# Mutating a minibinder against an OmpR/PhoB-type domain

Target, from a Steroidobacteraceae OmpR/PhoB-type domain-containing protein: MTTTAFGPFRFELDQRRLFRGDTPVRLGSRAREVLGALVEQAGQVVRKRDLMAHVWPDMIVEEGTLRVHISSLRKVLGESGAGDQYIENVTGRGYRFSARVTFADS

Starting minibinder, 67 residues: QVYERIEGDYLVAMRLEEIDGEPYYHVAVYRKNGDEFDPDDVFVFLFKATDDTDIDSIIAAAISAAE

Predicted structure:
Amino acid sequence: MTTTAFGPFRFELDQRRLFRGDTPVRLGSRAREVLGALVEQAGQVVRKRDLMAHVWPDMIVEEGTLRVHISSLRKVLGESGAGDQYIENVTGRGYRFSARVTFADS
Amino acid sequence: QVYERIEGDYLVAMRLEEIDGEPYYHVAVYRKNGDEFDPDDVFVFLFKATDDTDIDSIIAAAISAAE
């Protein structure tokens, strides 16, 4: 099991579970998949099309749906001010997880 | 034409649309914010309409996809 850490958070890659310290953070199943896809490719731009195809396979989803999930994730991660930006919108390209991610095996 | 249903913390609004000659259900799922549904917190999905399409199944699938 691989656990990642960024800011005050710990995220289990395989189980898609997010913790703030030791406290579970409630996320819906699709929000967890969005976060997982971005964290797995931290530092790299993930195209909106690829992210949507990963999270909603075999469905037709409007980009606005992805944007709502990104907004929700930003709120959960506490993106409010200087110095802490986890999910970056790379205009015209997609999204990037820009926070420093450390990896730990269990 | 527009079909609405409340399921727990979700309001589902559905209508039939035609895209390139093919029928689709346009499904908007709104999530509750306090006592009201937030119009800016909406998830939109398209489901191809077939003779076997079941409204209850579409609503359940759309809610699951909005989680």
């Amino acid at each position: 099991m691989t656990t990642t850490a960024f800011g005050p958070f710990r995220f289990e890659l395989d189980q898609r579970r997010l913790f703030r310290g030791d406290t579970p953070v409630r996320l819906g199943s699709r929000a967890r998949e969005v976060l997982g896809a971005l964290v797995e490719q931290a530092g790299q731009v993930v195209r909106k099309r690829d992210l949507m195809a990963h999270v909603w396979p075999d469905m037709i989803v409007e980009e606005g749906t992805l944007r709502v999930h990104i907004s929700s994730l930003r709120k959960v991660l506490g993106e409010s001010g200087a110095g802490d930006q986890y999910i970056e919108n790379v205009t015209g390209r997609g999204y990037r997880f820009s926070a420093r991610v450390t990896f730990a095996d269990s | 034409q527009v079909y609405e249903r409340i399921e727990g913390d979700y309001l589902v609004a559905m209508r039939l649309e035609e895209i390139d000659g093919e029928p689709y259900y346009h499904v908007a799922v709104y999530r509750k914010n306090g006592d009201e549904f937030d119009p800016d917190d909406v998830f939109v999905f398209l489901f191809k309409a077939t003779d076997d399409t079941d409204i209850d199944s579409i609503i359940a699938a759309a809610i699951s996809a909005a989680e």

The target site comprises Ser29, Arg30, Ala31, Gly64, Thr65, Arg67, Val68 and His69 in helices, with Gly28, Trp56 and Met59 through Glu62 in loops. Below, target residues are marked as such, and all others belong to the binder. Every structure and change in binding comes from prediction, not measurement. The starting design, the first incumbent, has no reliable bound pose.

## Trial 1

The mutation p.Phe43Met lies in strand 4, where the old ring's contacts are unknown. Predicted binding is improved, and the variant becomes the incumbent. Met43 rests against target Thr65 and Val68; its flexible side chain may fit this helix better than a rigid ring.

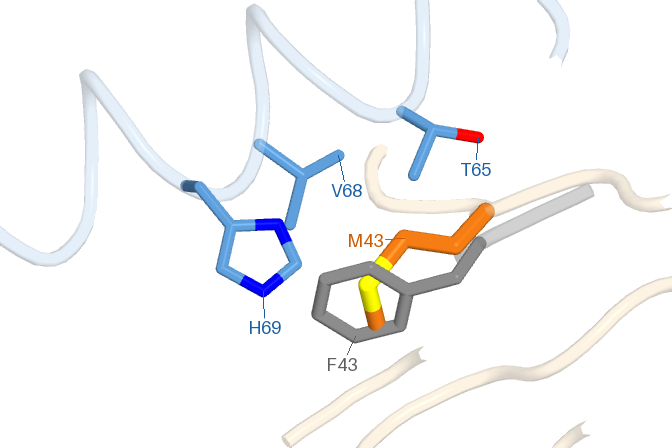
Mutation p.Phe43Met, old side chain gray and new orange, with target Thr65, Val68 and His69 in blue. In every panel, a dashed line is a polar contact in that particular model; the text counts only contacts that most of the models share.

## Trial 2

In helix 1, p.Ala65Gln enlarges a residue that touches target Met59 and hydrogen-bonds through its backbone to target Trp56. The variant ranks lower and is dropped. No reliable pose emerges, perhaps because a long polar side chain suits this hydrophobic spot poorly.

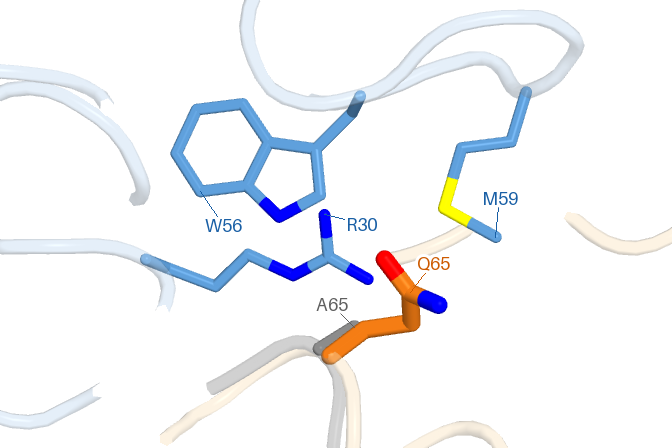
Mutation p.Ala65Gln with target Arg30, Trp56 and Met59.

## Trial 3

Two loop acids are replaced in p.Asp41Ala + p.Glu67Ser. Asp41 grazes target Val68, and Glu67 shares a backbone hydrogen bond with target Ala31. Predicted binding is sharply reduced, so the incumbent stays. The binder cannot be placed confidently, leaving the cause unresolved.

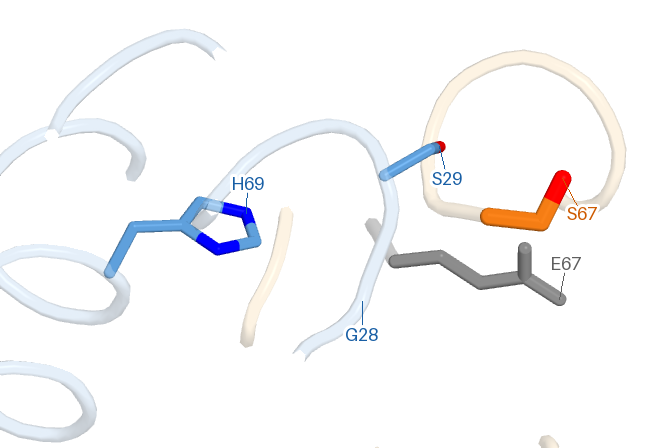
Mutation p.Glu67Ser with target Gly28, Ser29 and His69.

## Trial 4

Next comes p.Ala28Val + p.Leu46Tyr + p.Ser64Asp. Ala28 in strand 3 lacks a lasting contact, Leu46 in strand 4 touches target Ile60 and pairs with its backbone, and helical Ser64 brushes target Ser29 and Arg30.

This is a better predicted binder, and all three are kept. Tyr46 adds packing and a hydrogen bond with target Glu62, while Asp64 forms a salt bridge with target Arg30; either could explain the gain. Val28 stays off the interface. Elsewhere, Tyr24 meets target Ile60 and Phe45 leaves target Trp56.

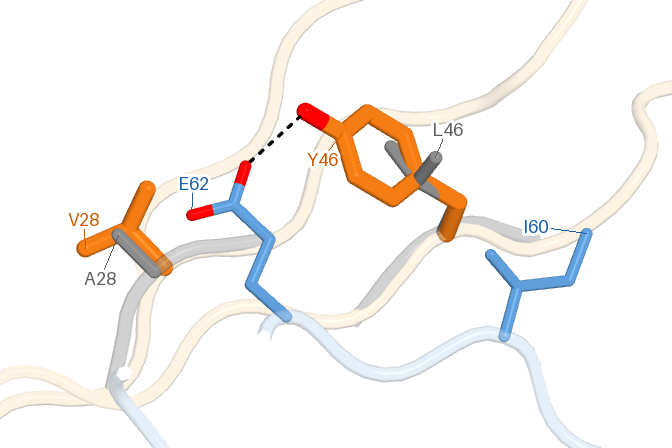
Mutations p.Leu46Tyr + p.Ala28Val with target Ile60 and Glu62.

## Trial 5

The pair p.Val42Pro + p.Glu67Gln alters loop positions. Val42 skims target Gly64 and Val68, while the Glu67 backbone hydrogen-bonds to target Arg30, Ala31 and His69.

The variant ranks higher and takes over. Pro42 additionally grazes target Thr65, and Gln67 trades those bonds for contact with target Gly28. Phe45 regains target Trp56, while Arg31 loses a hydrogen bond to target Ser72. Proline may steady the approach to strand 4.

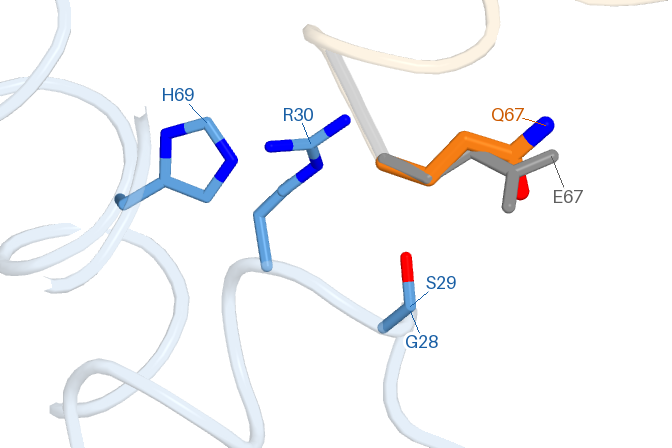
Mutation p.Glu67Gln with target Gly28, Ser29, Arg30 and His69.

## Trial 6

In p.Arg31Tyr + p.Phe45Trp, Arg31 of strand 3 has no stable partner, whereas Phe45 of strand 4 nestles among target Trp56, Met59, Val61 and Thr65. The pair is predicted to be strongly deleterious and is discarded. The pose becomes uncertain, possibly because tryptophan overfills this largely hydrophobic patch.

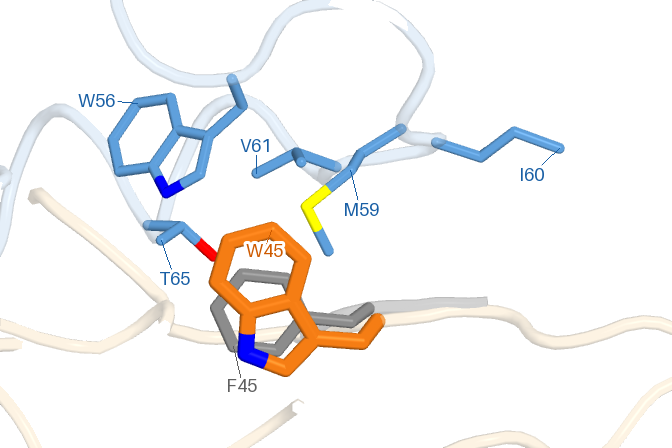
Mutation p.Phe45Trp, overlaid on the incumbent's pose, with target Trp56, Met59, Val61 and Thr65.

## Trial 7

This trial combines p.Tyr24Asp + p.Arg31Thr + p.Pro42Lys + p.Met43Tyr. Tyr24 in strand 3 grazes target Ile60, Arg31 remains unengaged, Pro42 skims the target helix, and Met43 lies against target Thr65 and Val68. The set ranks far lower and is rejected. It yields no dependable pose; restoring a ring at binder position 43 is one plausible cause.

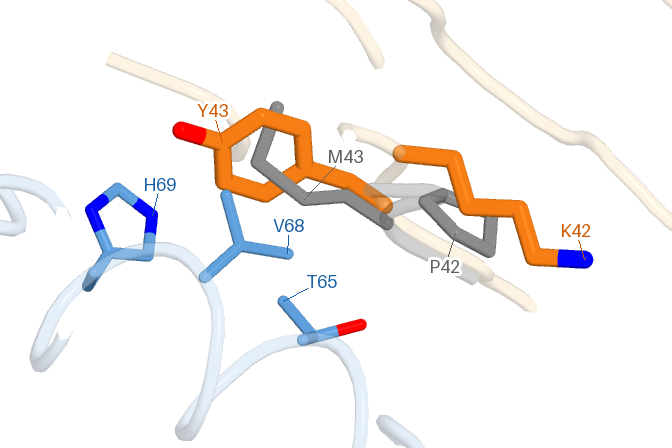
Mutations p.Met43Tyr + p.Pro42Lys with target Thr65, Val68 and His69.

## Trial 8

With p.Phe45Tyr + p.Asp64Lys, the ring in the hydrophobic patch and the acid paired with target Arg30 both change. Predicted binding is greatly reduced, and neither is kept. Placement is unreliable. Burying a hydroxyl could be costly, as could setting lysine beside arginine.

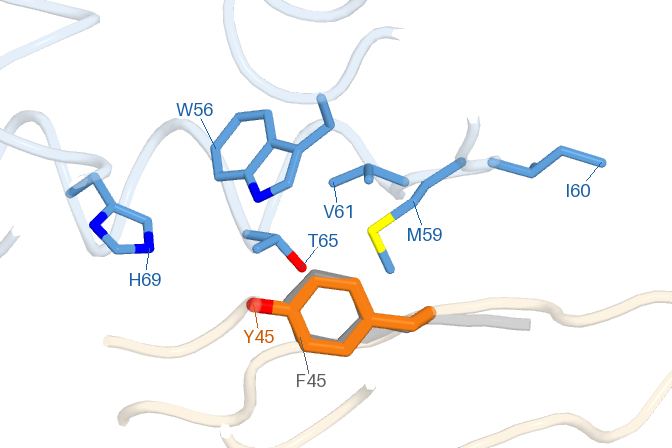
Mutation p.Phe45Tyr with target Trp56, Met59, Val61 and Thr65.

## Trial 9

Alone, p.Tyr46Glu replaces the ring that lies on target Ile60 and Glu62 and hydrogen-bonds to the latter. This much poorer predicted binder is dropped. Glu46 retains the contacts with target Ile60 but brings negative charge close to target Glu62. Repulsion and lost ring contacts probably outweigh a new backbone bond between Gln67 and target Arg30.

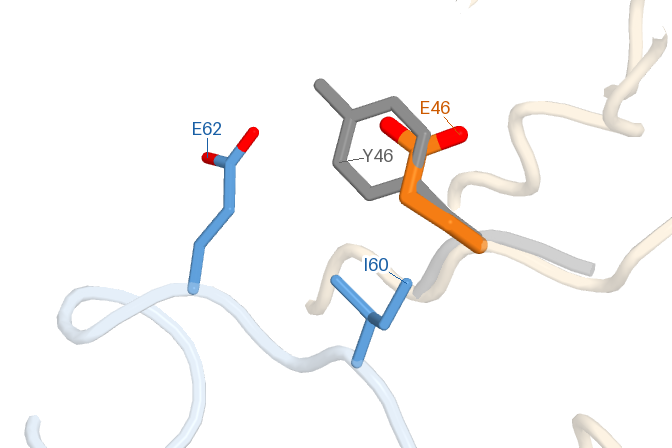
Mutation p.Tyr46Glu with target Ile60 and Glu62.

## Trial 10

In p.Asp41Gln + p.Met43Phe + p.Ala65Leu, the old residues contact target Val68, target Thr65 and Val68, and target Trp56 and Met59, respectively. The set is expected to hurt considerably, so the incumbent stands. Those contacts persist, with Phe43 also reaching target His69 and Leu65 pressing on target Trp56. However, Ala66 loses its backbone hydrogen bond to target His69, suggesting that extra bulk displaces the binder's helix.

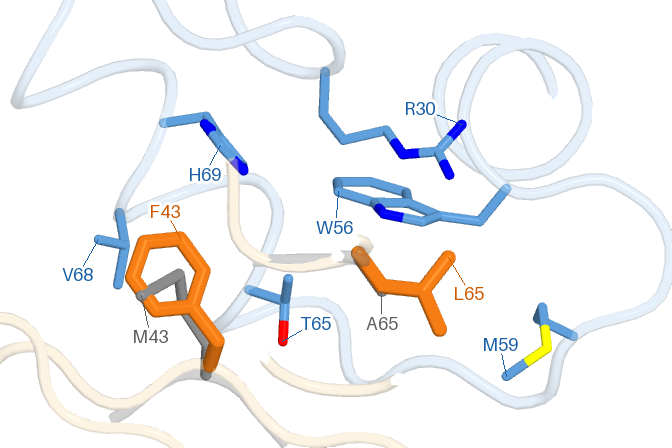
Mutations p.Ala65Leu + p.Met43Phe with target Trp56, Met59, Thr65, Val68 and His69.

## Trial 11

The mutation p.Gln67Ala trims the terminal residue, which touches target Gly28. Predicted binding is essentially unchanged, and Gln67 stays. Backbone hydrogen bonds from Ala67 to target His69 and from Asp64 to target Arg30 may offset the lost packing.

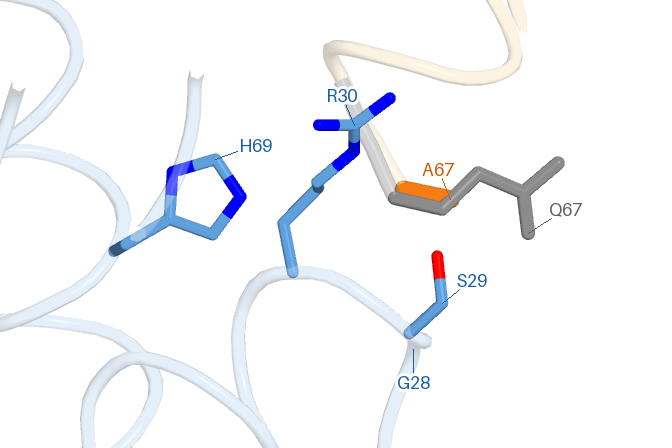
Mutation p.Gln67Ala with target Gly28, Ser29, Arg30 and His69.

## Trial 12

Here p.Tyr24Glu + p.Phe45Tyr + p.Tyr46Asn + p.Asp64Lys alters both tyrosines near target Ile60, the ring in the hydrophobic patch, and the partner of target Arg30. The variant ranks far lower and is set aside. No trustworthy pose remains. It repeats the mutations of trial 8, which may suffice to explain this.

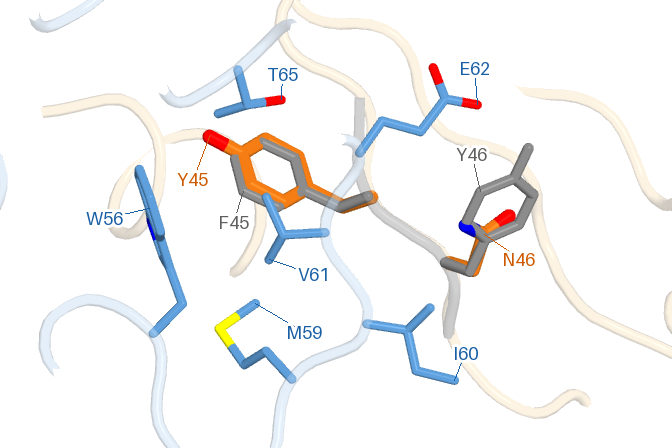
Mutations p.Phe45Tyr + p.Tyr46Asn, overlaid on the incumbent's pose, with target Trp56 and Met59 through Glu62.

## Trial 13

In p.Val44Phe + p.Gln67Asn, Val44 of strand 4 touches target Glu62 and makes backbone hydrogen bonds to target Glu62 and Thr65; Gln67 meets target Gly28. The pair is predicted to be highly deleterious and is dropped. Phe44 keeps valine's contacts and Asn67 bonds to the backbone of target Arg30, but Phe45 loses target Trp56. Replacing a strand-favoring valine may shift its neighbor.

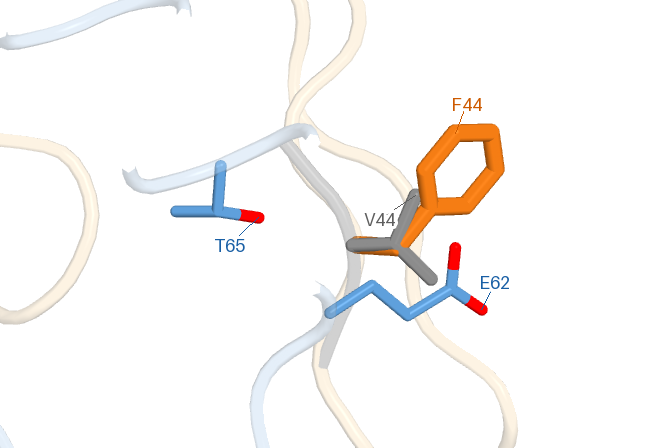
Mutation p.Val44Phe with target Glu62 and Thr65.

## Trial 14

The pair p.Asp41Asn + p.Ile55Leu changes an acid resting on target Val68 and a helix residue outside the interface. Together they are expected to help, and both carry forward. Their contacts stay the same and do not explain the gain, though a neutral amide may sit more easily against valine.

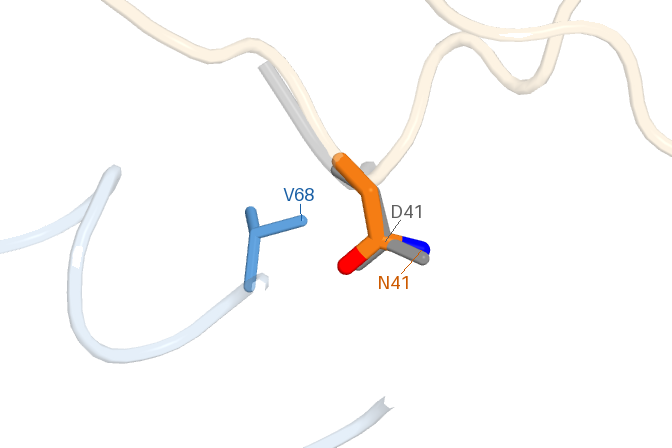
Mutation p.Asp41Asn with target Val68.

## Trial 15

With p.Pro42Asn + p.Ala65Trp, the proline skimming target Gly64 and Val68 changes alongside the alanine beside target Trp56 and Met59. Predicted binding is severely reduced, and the incumbent holds. The model finds no convincing pose, perhaps because the loop loosens or tryptophan crowds the interface.

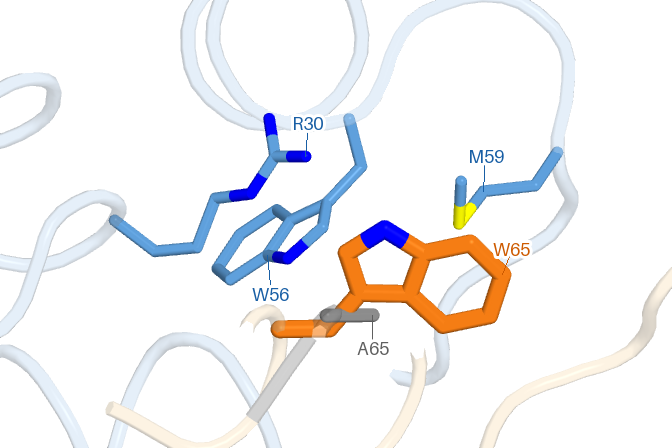
Mutation p.Ala65Trp with target Arg30, Trp56 and Met59.

## Trial 16

In p.Phe45Leu + p.Gln67Ala, Phe45 spans the hydrophobic patch, while Gln67 now only brushes target Gly28 through Ala31 and His69. The result is a poorer predicted binder and is not kept. Leu45 reaches only target Val61, and Phe47 loses target Met59, although the Ala67 backbone bonds to target Arg30, Ala31 and His69. Since p.Gln67Ala alone is predicted to be neutral in trial 11, losing the ring is the likelier cause.

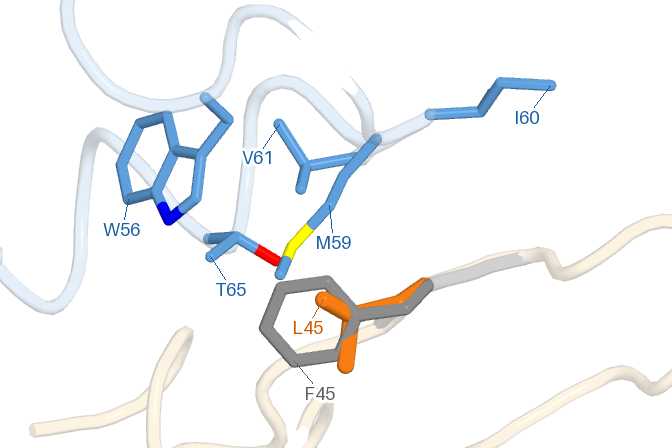
Mutation p.Phe45Leu with target Trp56, Met59, Val61 and Thr65.

## Trial 17

The set p.Ile19Leu + p.His26Lys + p.Asn33Glu + p.Asp51Pro covers two strand and two loop positions, none in steady contact with the target. It ranks higher and becomes the incumbent. Leu19 grazes target Ile60 and Lys26 grazes target Glu62, while the loop residues remain unengaged. Charge attraction or loop stiffening might contribute, but such faint contacts settle little.

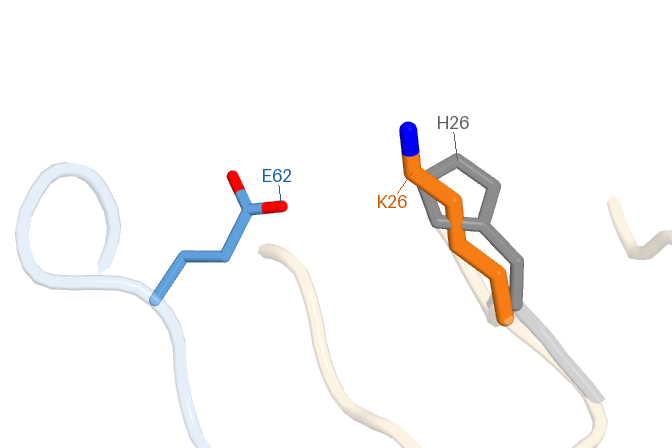
Mutation p.His26Lys with target Glu62.

## Trial 18

Next is p.Leu19Tyr + p.Tyr46Arg + p.Asp64Lys + p.Ala65Tyr. Leu19 brushes target Ile60, Tyr46 holds target Ile60 and Glu62, Asp64 pairs with target Arg30, and Ala65 adjoins target Trp56 and Met59.

Predicted binding is greatly reduced, and all four are discarded. Arg46 forms a salt bridge with target Glu62, Tyr19 and Tyr65 add packing, and Gln67 bonds to the backbone of target Arg30. Lys64, however, merely grazes target Ser29. Losing the Asp64 bridge and Tyr46 ring, or crowding by Tyr65, may outweigh the additions.

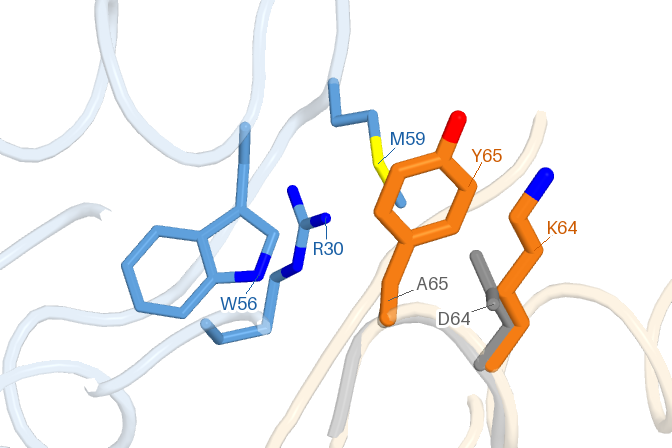
Mutations p.Ala65Tyr + p.Asp64Lys with target Arg30, Trp56 and Met59.

## Trial 19

In p.Lys26Trp + p.Asn41Tyr + p.Phe45Ile + p.Tyr46Met, Lys26 skims target Glu62, Asn41 touches target Val68, and the two rings cover the hydrophobic patch and target Ile60 and Glu62.

The variant ranks far lower and is rejected. Trp26 and Tyr41 make only glancing contact, Ile45 reaches just target Val61, and Met46 misses target Glu62. Tyr24 and Phe47 also lose their packing, though Arg31 hydrogen-bonds to target Ser72. Diminished aromatic coverage is a likely cause.

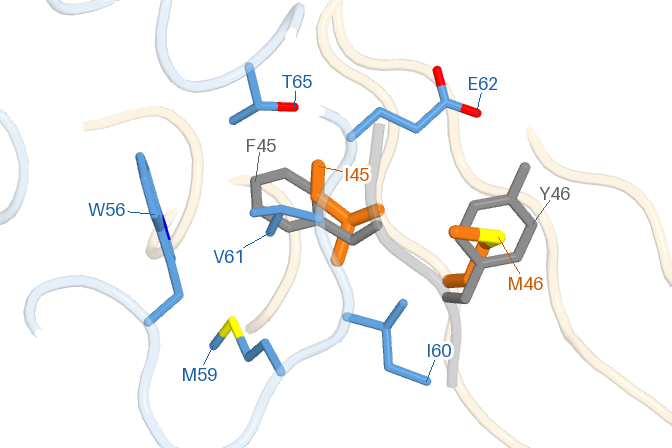
Mutations p.Phe45Ile + p.Tyr46Met with target Trp56, Met59 through Glu62, and Thr65.

## Final design

The best design, from trial 17, incorporates trials 1, 4, 5 and 14 and is a far better predicted binder than the start, with a confidently modelled interface.

Final sequence: QVYERIEGDYLVAMRLEELDGEPYYKVVVYRKEGDEFDPDNPMVFYFKATPDTDLDSIIAAAIDAAQ

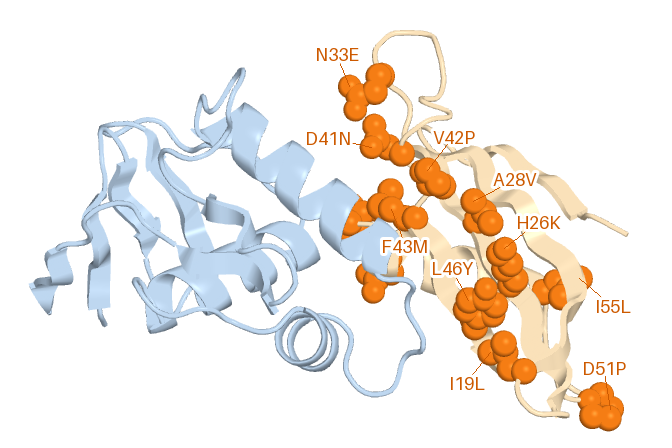
The final complex, target pale blue and binder pale orange, with side chains that differ from the start as orange spheres.

## What the target wants

The predictions favor a binder strand whose Val44 and Tyr46 pair with the backbone of target Glu62 and Ile60. Along it, they prefer flexible Met43 against target Thr65 and Val68, Phe45 across the hydrophobic patch, and Tyr46 offering target Glu62 both a ring and a hydrogen bond. Tyr24, Asn41 and Phe47 supply flanking packing. On the binder's helix, they favor an acid at 64 facing target Arg30 and a small residue at 65, with the Ala66 backbone free to reach target His69.

Binder features to avoid are an acid at 46 and, on evidence largely from combined mutations, rings at 43 or 44, replacements for Phe45, lysine at 64 and bulk at 65.